# Reading an antibody interface with a DUF6894 family protein

The target, a DUF6894 family protein from Hyphomicrobiales, or possibly one domain of it: MPRYYFNLVRSGEILPDSEGVDAPDDAAARRAAGDVIEEFRTLLSSQEREWEGWQLEIVDETGRVVAIIPLPKDCS

The starting binder, an antibody Fv: VH: EVQLVESGGGLVQPGGSLRLSCAASGYTFTDHDINWVRQAPGKGLEWVGWINPYNGATTYAADFKRRFTFSLDTSKSTAYLQMNSLRAEDTAVYYCAKPGELLLRFSNALHVWGQGTLVTVSS VL: DIQLTQSPSSLSASVGDRVTITCSASQDISFFLNWYQQKPGKAPKVLIYFASKLESGVPSRFSGSGSGTDFTLTISSLQPEDFATYYCQQGYSSVLTFGQGTKVEIK

The predicted pose of the binder on its target:
Amino acid sequence: MPRYYFNLVRSGEILPDSEGVDAPDDAAARRAAGDVIEEFRTLLSSQEREWEGWQLEIVDETGRVVAIIPLPKDCS
Amino acid sequence: EVQLVESGGGLVQPGGSLRLSCAASGYTFTDHDINWVRQAPGKGLEWVGWINPYNGATTYAADFKRRFTFSLDTSKSTAYLQMNSLRAEDTAVYYCAKPGELLLRFSNALHVWGQGTLVTVSS
Amino acid sequence: DIQLTQSPSSLSASVGDRVTITCSASQDISFFLNWYQQKPGKAPKVLIYFASKLESGVPSRFSGSGSGTDFTLTISSLQPEDFATYYCQQGYSSVLTFGQGTKVEIK
């Protein structure tokens, strides 16, 4: 099964995901990232300013960028 | 239940070698990095490094790169720490530990720890 | 490597006291700072992750704060089971590091 990596990124900075997530294709990887984003919503409610500007970057095993998704703000 | 169990500790002479094991159970072994952390008697925690069981990638703390090597046996869900050219200062309890699931792994906090195995390096 | 310096190295306190432990990082680590409790003969146990988030099952008298380079662990009313050694650990770099530890002893 293909593995995708969900890096945390902001301007000029990448925090690599060393573990990754197994997903059958790009569409499944995007759905898995959505689950991660929803879990971040709970965290972000108390650290909102510190997470401002962070994004989740989905890459495959070859380093191809599948998507870059902003972490949610208060109202998303 | 998620468990990590270290084994292989013991008494070894300076300059000797020892291989520690970390047997994992209760989760998919290839999903999470295995970290090694040691603690000398009466001292603090010292991170040794980690290995990714999916692709075998490793990161070592600088002090251990030349003498310590990580390896895996995925068929046994086991990680290994090979220690060579051991010195008295390598005397410590050695732990394996892993991050938590999903969101928790982004913290790089070590949520699951083994019980530790004691390595004594003495003449 | 990112160095973490805890203060104090040890302290003596009575049950019911408010206890504050600080951790200073050698560079900006945002909020990627975790706190652990360790009792003699046991493996460390995570208390707080992402600087301020309480691990499941950890009593609410424990709290964490800070970001950037300066972080604080607070125990609002020390209990007998809280006498232990506390460590901070940064999760910002792929090379993890721990603070030197703070031993909390009964006065």
């Amino acid at each position: 099964m293909p593995r995708y990596y969900f890096n945390l990124v902001r301007s000029g900075e990448i925090l690599p995901d060393s573990e990754g997530v197994d997903a059958p294709d790009d569409a499944a990887a995007r759905r898995a990232a959505g689950d991660v984003i929803e879990e971040f919503r709970t965290l972000l409610s108390s650290q909102e300013r510190e997470w401002e500007g962070w994004q989740l970057e989905i890459v495959d095993e070859t380093g191809r960028v599948v998507a870059i998704i902003p972490l949610p703000k208060d109202c998303s | 239940e998620v468990q990590l169990v270290e084994s292989g500790g013991g008494l070894v002479q300076p300059g000797g070698s020892l291989r520690l094991s970390c047997a994992a159970s209760g989760y998919t072994f290839t999903d999470h990095d295995i970290n090694w952390v040691r603690q000398a008697p009466g001292k603090g925690l010292e991170w040794v490094g980690w290995i990714n069981p999916y692709n075998g990638a490793t990161t070592y703390a600088a002090d251990f790169k030349r003498r310590f090597t990580f390896s895996l046996d995925t068929s046994k869900s086991t990680a290994y720490l090979q220690m060579n050219s051991l010195r008295a200062e390598d005397t410590a309890v050695y732990y394996c530990a892993k991050p938590g699931e999903l969101l928790l792994r982004f913290s790089n906090a070590l949520h699951v720890w083994g019980q530790g195995t004691l390595v004594t390096v003495s003449s | 490597d990112i160095q973490l310096t805890q203060s104090p190295s040890s302290l003596s306190a009575s049950v019911g006291d408010r206890v504050t432990i600080t951790c200073s990082a050698s560079q900006d680590i945002s909020f990627f700072l975790n706190w652990y409790q360790q009792k003699p003969g046991k493996a460390p146990k995570v208390l707080i992750y992402f600087a301020s988030k309480l691990e499941s099952g950890v009593p609410s008298r424990f709290s964490g704060s800070g970001s950037g380079t300066d972080f604080t662990l607070t125990i609002s009313s020390l209990q007998p089971e809280d006498f232990a050694t506390y460590y901070c650990q940064q999760g910002y770099s792929s090379v993890l590091t721990f603070g030197q530890g703070t031993k909390v002893e009964i006065k």

The site includes an acidic target loop from Asp17 to Asp22, with Arg3 nearby, a helix bearing Glu39, Phe40 and Leu43, and strand residues such as Phe6 and Leu8. Binder residues are marked HC (heavy chain) or LC (light chain), and unmarked residues belong to the target. Numbering runs sequentially along each chain.

Every structure and outcome here is computed rather than measured, with effects judged by comparing predicted interfaces. Each variant is made from the best design so far, the incumbent, and compared with it.

## The heavy-chain loops and the target's acidic residues

Is HC Leu102Met, in CDR-H3, harmful or helpful to the complex?

Prediction: Helpful. Both side chains rest against Glu39 on the target helix, so the contacts do not explain the gain, though flexible methionine may fit more comfortably than branched leucine. This variant becomes the incumbent.

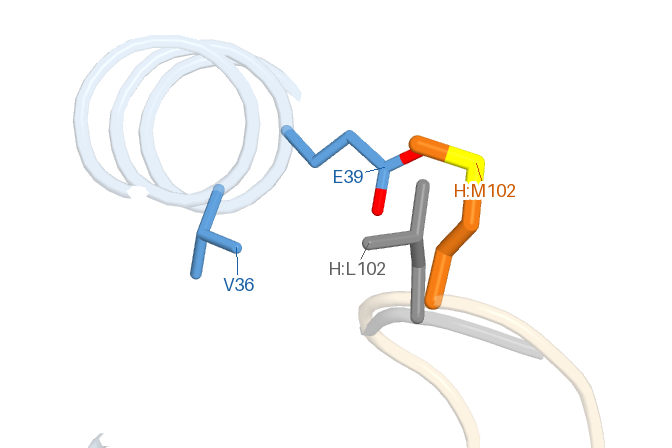
HC Leu102Met is shown near target Val36 and Glu39, with the old side chain gray, the new one orange and target residues blue. Each close-up shows one of several predicted models, with close polar atoms joined by dashes; the description keeps to bonds found in a majority of the models.

If HC Pro99Asn were made in the same loop, would you call the result a stronger or weaker binder?

Prediction: Much weaker. Proline only grazes Glu19, which makes the size of the loss surprising. The asparagine variant cannot be placed on the target with confidence, so its contacts offer no explanation. Proline stays.

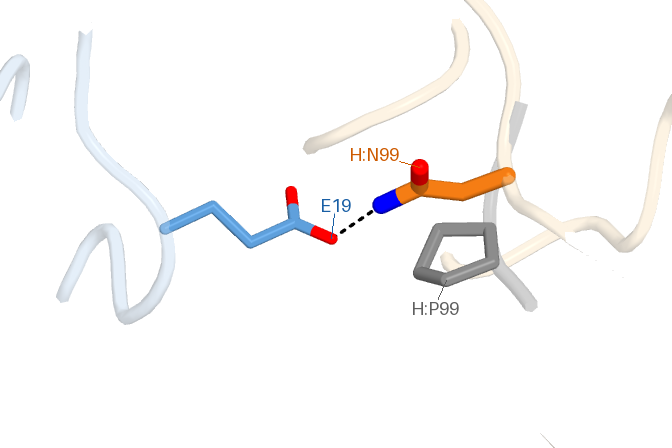
HC Pro99Asn is shown beside target Glu19.

Is binding gained or reduced with HC Thr30Ser + HC Asp33Asn, both in CDR-H1?

Prediction: Gained. HC position 30 keeps its backbone hydrogen bond to Arg3. HC Asn33, like the aspartate, hydrogen-bonds to Ser18 and meets Glu19 through packing and a backbone hydrogen bond, but it no longer holds a negative charge beside that glutamate. Elsewhere, HC Met102 reaches Asp35, and HC Asp31 loses its salt bridge to Arg3. Relief of repulsion is a plausible cause, although this variant alone cannot divide the credit. Both replacements are carried forward.

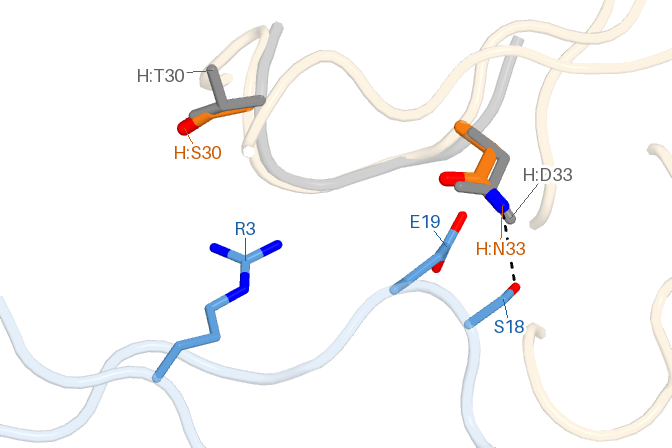
HC Thr30Ser + HC Asp33Asn appear with target Arg3, Ser18 and Glu19.

Does HC Asp31Glu + HC Asn52Gln, lengthening one side chain each in CDR-H1 and CDR-H2, leave binding better or worse than the incumbent's?

Prediction: Far worse. HC position 31 leaves the like charge of Asp22 and just brushes Glu19. HC Gln52 retains the hydrogen bond to the Ser18 backbone and adds packing there. HC Phe106 gains Phe40, but HC Ser30 loses Arg3 and HC Met102 loses Asp35. The extra length may unsettle the fit, though neither replacement can be blamed individually. Both are dropped.

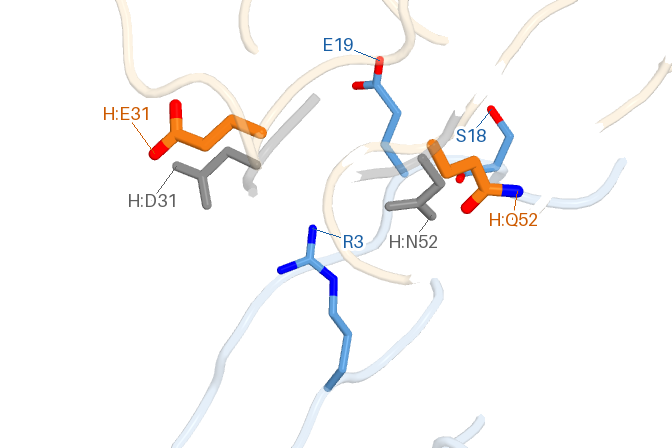
HC Asp31Glu + HC Asn52Gln appear with target Arg3, Ser18 and Glu19.

## The light chain at the end of the helix

Is LC Lys53Arg, in CDR-L2, harmful or helpful to the complex?

Prediction: Neither; roughly neutral. Both cations hydrogen-bond to Ser46 and the Leu43 backbone. Packing moves from Gln47 to Leu43 and Leu44, apparently an even trade. The incumbent keeps lysine.

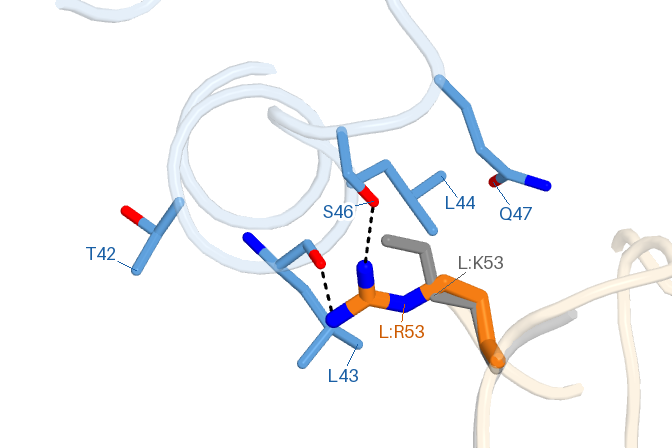
LC Lys53Arg is shown with target Thr42, Leu43, Leu44, Ser46 and Gln47.

## CDR-H1 and CDR-H2 around Arg3 and Ser18

If HC Ser30Thr restored the starting residue, would you expect a stronger or weaker binder?

Prediction: Neither; comparable to before. The backbone hydrogen bond to Arg3 persists, and HC Phe106 picks up Phe40. Serine stays, but the reversal is informative: since undoing this half of the earlier pair makes little difference, HC Asp33Asn probably supplies that pair's benefit.

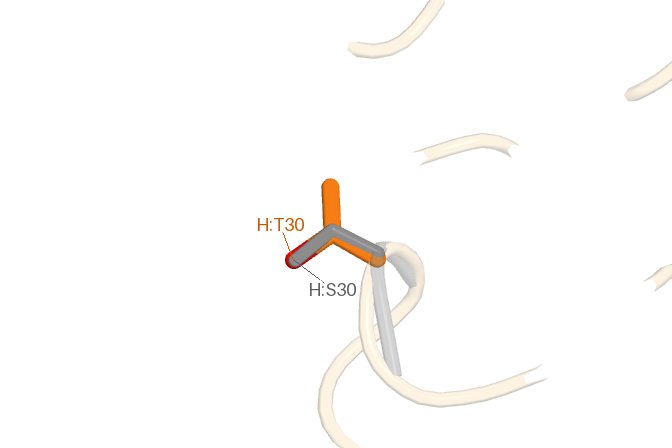
HC Ser30Thr is shown with no target residue close enough to draw.

Is binding gained or reduced with HC Tyr54Met, in CDR-H2?

Prediction: Reduced. Tyrosine lies against Arg3 and hydrogen-bonds to Glu61, whereas methionine keeps only the Arg3 contact. The missing bond is a likely cost, and an aromatic ring may also suit arginine's flat, charged group better. Tyrosine is retained.

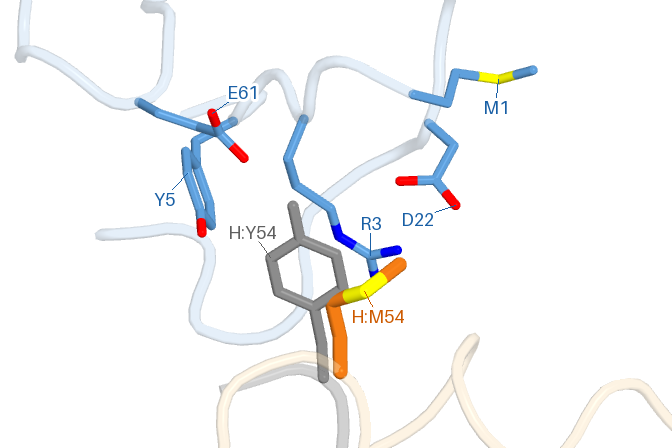
HC Tyr54Met is shown among target Met1, Arg3, Tyr5, Asp22 and Glu61.

Does HC Trp50Lys, also in CDR-H2, leave the antibody binding better or worse?

Prediction: Worse. Tryptophan sits against Ser18, which lysine hardly reaches. A positive charge might seem attractive near an acidic loop, but here it apparently cannot make up for the broad ring's packing. The incumbent stands.

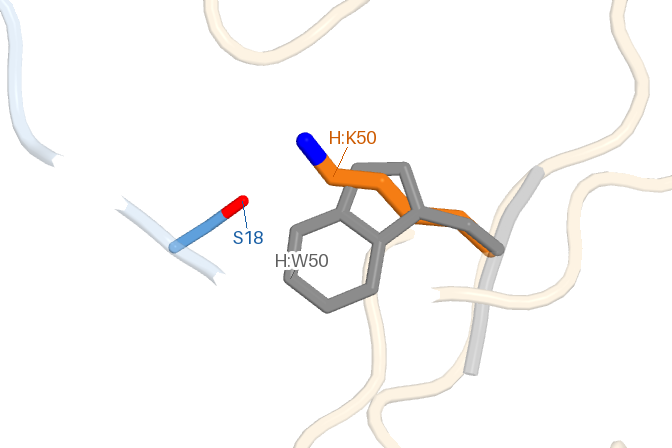
HC Trp50Lys is shown beside target Ser18.

Is HC Ser30Asp, adding a negative charge to CDR-H1, harmful or helpful?

Prediction: Neither; roughly neutral. The backbone hydrogen bond to Arg3 survives again, which may explain this position's tolerance. HC Asp31 regains its salt bridge to Arg3, while HC Met102 loses touch with Asp35. Serine remains.

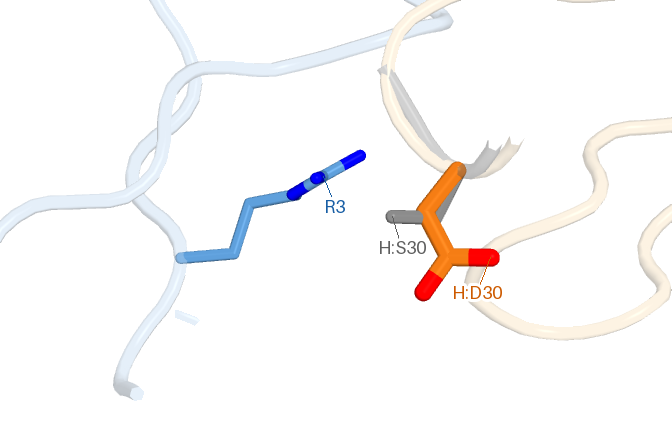
HC Ser30Asp is shown beside target Arg3.

If HC Asn33Gly were made in CDR-H1, would you call the result a stronger or weaker binder?

Prediction: Much weaker. Asparagine hydrogen-bonds to Ser18 and packs against Glu19, with a backbone hydrogen bond there too. With glycine, no reliable arrangement of the complex emerges. Losing the side chain and loosening the loop could both contribute, but that is inference. Asparagine stays.

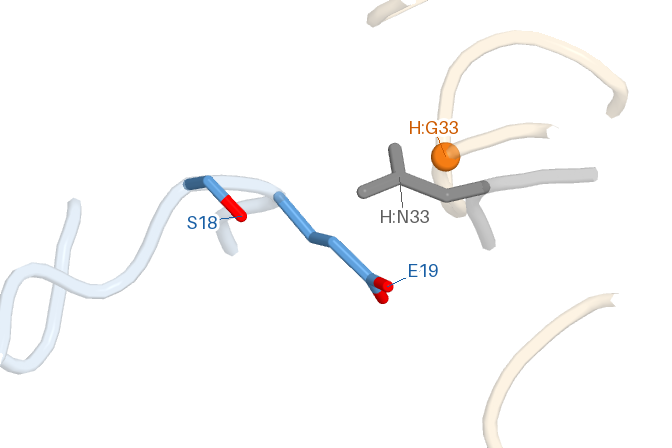
HC Asn33Gly appears with target Ser18 and Glu19.

## CDR-H3 between the helix and the acidic loop

Is binding gained or reduced with HC Leu103Tyr?

Prediction: Neither; essentially unchanged. Tyrosine covers Glu39, Phe40 and Leu43 as leucine does, but the backbone hydrogen bond to Glu39 disappears. HC Phe106 and LC Phe50 both gain Phe40, while HC Met102 loses Asp35. The helix seems to accept a larger side chain without rewarding it, and leucine is kept.

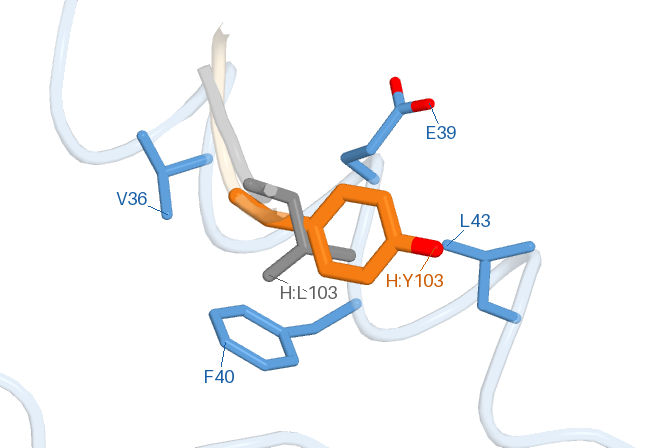
HC Leu103Tyr is shown with target Val36, Glu39, Phe40 and Leu43.

Does HC Arg105Leu leave binding better or worse than the incumbent's?

Prediction: Worse. Arginine forms salt bridges with Asp17 and Glu19, while leucine finds no lasting partner on the target. HC Phe106 gains Phe40, but this apparently cannot replace charge pairing with the acidic loop. Arginine stays.

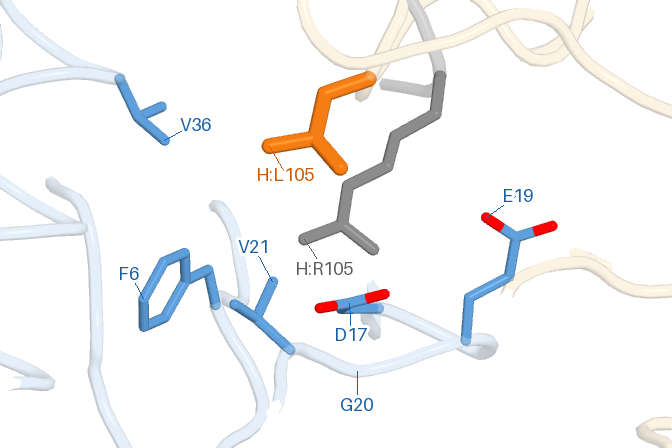
HC Arg105Leu is shown among target Phe6, Asp17, Glu19, Gly20, Val21 and Val36.

Is HC Pro99Lys harmful or helpful to the complex?

Prediction: Helpful. Lysine lies against Glu19, which proline only skims. HC Arg105 gives up its salt bridge to Glu19, while HC Asp31 recovers its own to Arg3. HC Tyr54 adds packing against Glu61, and HC Leu103 against Leu44.

Since asparagine fares so poorly here, simply removing proline cannot explain the gain. A long, positive side chain probably suits the acidic surroundings, although lysine itself makes no modelled salt bridge. This variant becomes the incumbent.

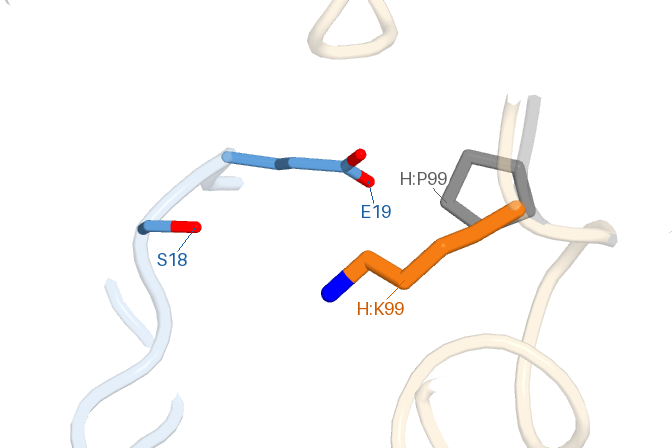
HC Pro99Lys appears with target Ser18 and Glu19.

## The polar edges and the hydrophobic patch

If HC Ser30Thr + LC Lys53Arg were made together, would you expect a stronger or weaker binder?

Prediction: Neither; comparable to before. HC Thr30 preserves the backbone hydrogen bond to Arg3. LC Arg53 keeps the bond to Ser46, loses the one to the Leu43 backbone, and rests against Leu43 instead of Leu44 and Gln47. LC Phe50 also loses Leu44. Neither replacement is adopted.

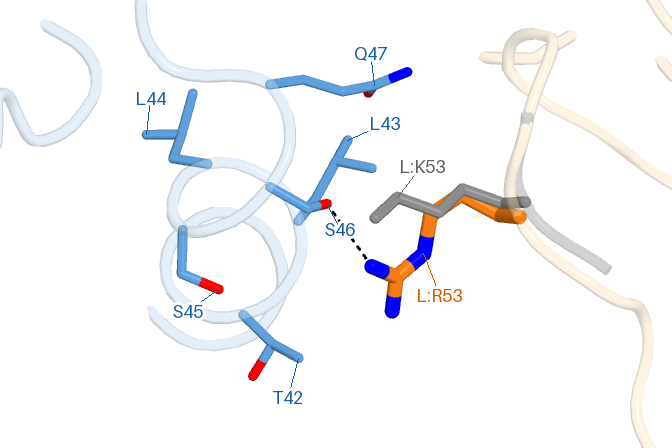
LC Lys53Arg is shown with target Thr42, Leu43, Leu44, Ser45, Ser46 and Gln47.

Is binding gained or reduced with HC Ser30Thr alone, now that HC Lys99 is present?

Prediction: Neither; essentially unchanged. The backbone hydrogen bond to Arg3 holds, and threonine's extra methyl group finds no new contact. The incumbent keeps serine.

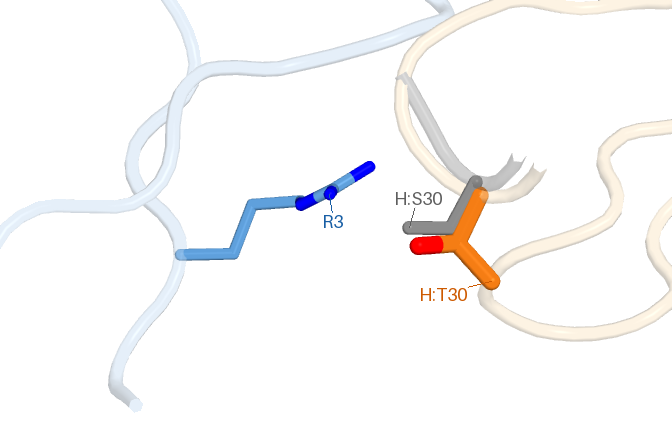
HC Ser30Thr is shown beside target Arg3.

Does HC Phe106Pro, in CDR-H3, leave the antibody binding better or worse?

Prediction: Worse. Phenylalanine spans a hydrophobic patch formed by Phe6, Leu8, Val36, Phe40 and Leu56, of which proline reaches only Leu8. Other contacts shift too: HC Leu103 loses Leu43 and Leu44, LC Phe50 trades Leu44 for Phe40 and Leu43, and HC Arg105 regains its Glu19 salt bridge. The poorly filled patch probably accounts for the loss, perhaps along with proline's constraint on the backbone. Phenylalanine stays.

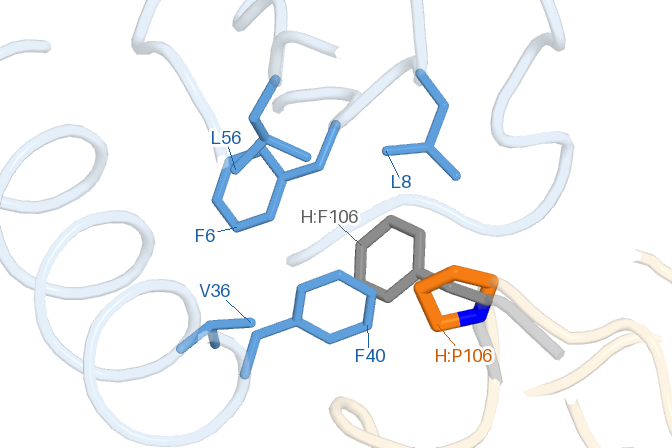
HC Phe106Pro is shown among target Phe6, Leu8, Val36, Phe40 and Leu56.

Is LC Lys53Arg, on its own, harmful or helpful to this incumbent?

Prediction: Neither; roughly neutral. Arginine leans on Leu43 and Gln47 but lacks lysine's hydrogen bonds to Ser46 and the Leu43 backbone. Contact with Leu44 is lost here, and also at HC Leu103 and LC Phe50. The contacts do not explain why this costs so little. Lysine remains.

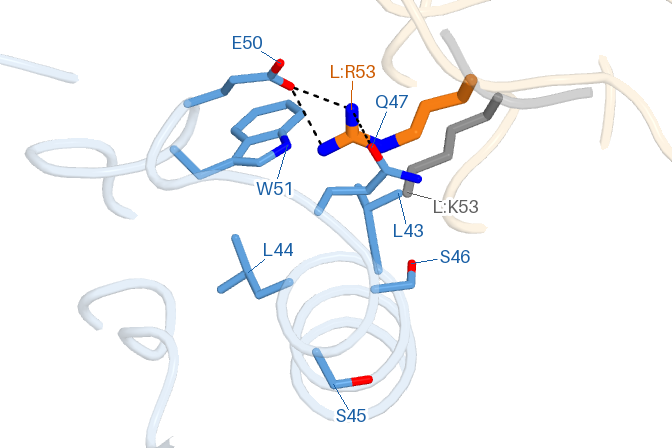
LC Lys53Arg appears with target Leu43, Leu44, Ser45, Ser46, Gln47, Glu50 and Trp51.

## The whole interface

The best design carries HC Thr30Ser + HC Asp33Asn + HC Pro99Lys + HC Leu102Met, with the light chain unchanged. Its interface is modelled with confidence, and it is predicted to bind far better than the starting antibody.

Its sequence: VH: EVQLVESGGGLVQPGGSLRLSCAASGYTFSDHNINWVRQAPGKGLEWVGWINPYNGATTYAADFKRRFTFSLDTSKSTAYLQMNSLRAEDTAVYYCAKKGEMLLRFSNALHVWGQGTLVTVSS VL: DIQLTQSPSSLSASVGDRVTITCSASQDISFFLNWYQQKPGKAPKVLIYFASKLESGVPSRFSGSGSGTDFTLTISSLQPEDFATYYCQQGYSSVLTFGQGTKVEIK

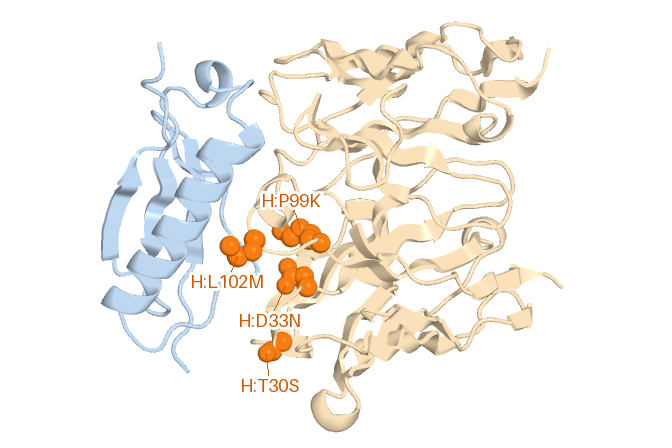
The whole final complex shows the target in pale blue, the binder in pale orange and the side chains that differ from the start as orange spheres.

What, then, does this target want from a binder? At its acidic loop, the predictions favor neutral hydrogen bonding and well-placed positive charge: HC Asn33 at Ser18 and Glu19, HC Lys99 against Glu19, and HC Arg105 paired with Asp17. Placement matters, since tryptophan is preferred to lysine at HC position 50. Nearby, HC Tyr54 offers a ring to Arg3 and a hydrogen bond to Glu61.

Across the helix and strands, the predictions favor hydrophobic bulk: phenylalanine at HC position 106, methionine over leucine at HC 102, and either leucine or tyrosine at HC 103. LC Phe31, LC Phe32, LC Phe50 and LC Tyr92 extend the modelled aromatic packing, though no variant tests them. HC position 30 accepts serine, threonine or aspartate, and LC position 53 accepts lysine or arginine.

The predictions argue against giving up the rings at HC 50, 54 and 106, against glycine at HC 33, asparagine at HC 99 or leucine at HC 105, and against lengthening HC 31 and HC 52 together. They also suggest keeping the binder's negative charge away from Glu19.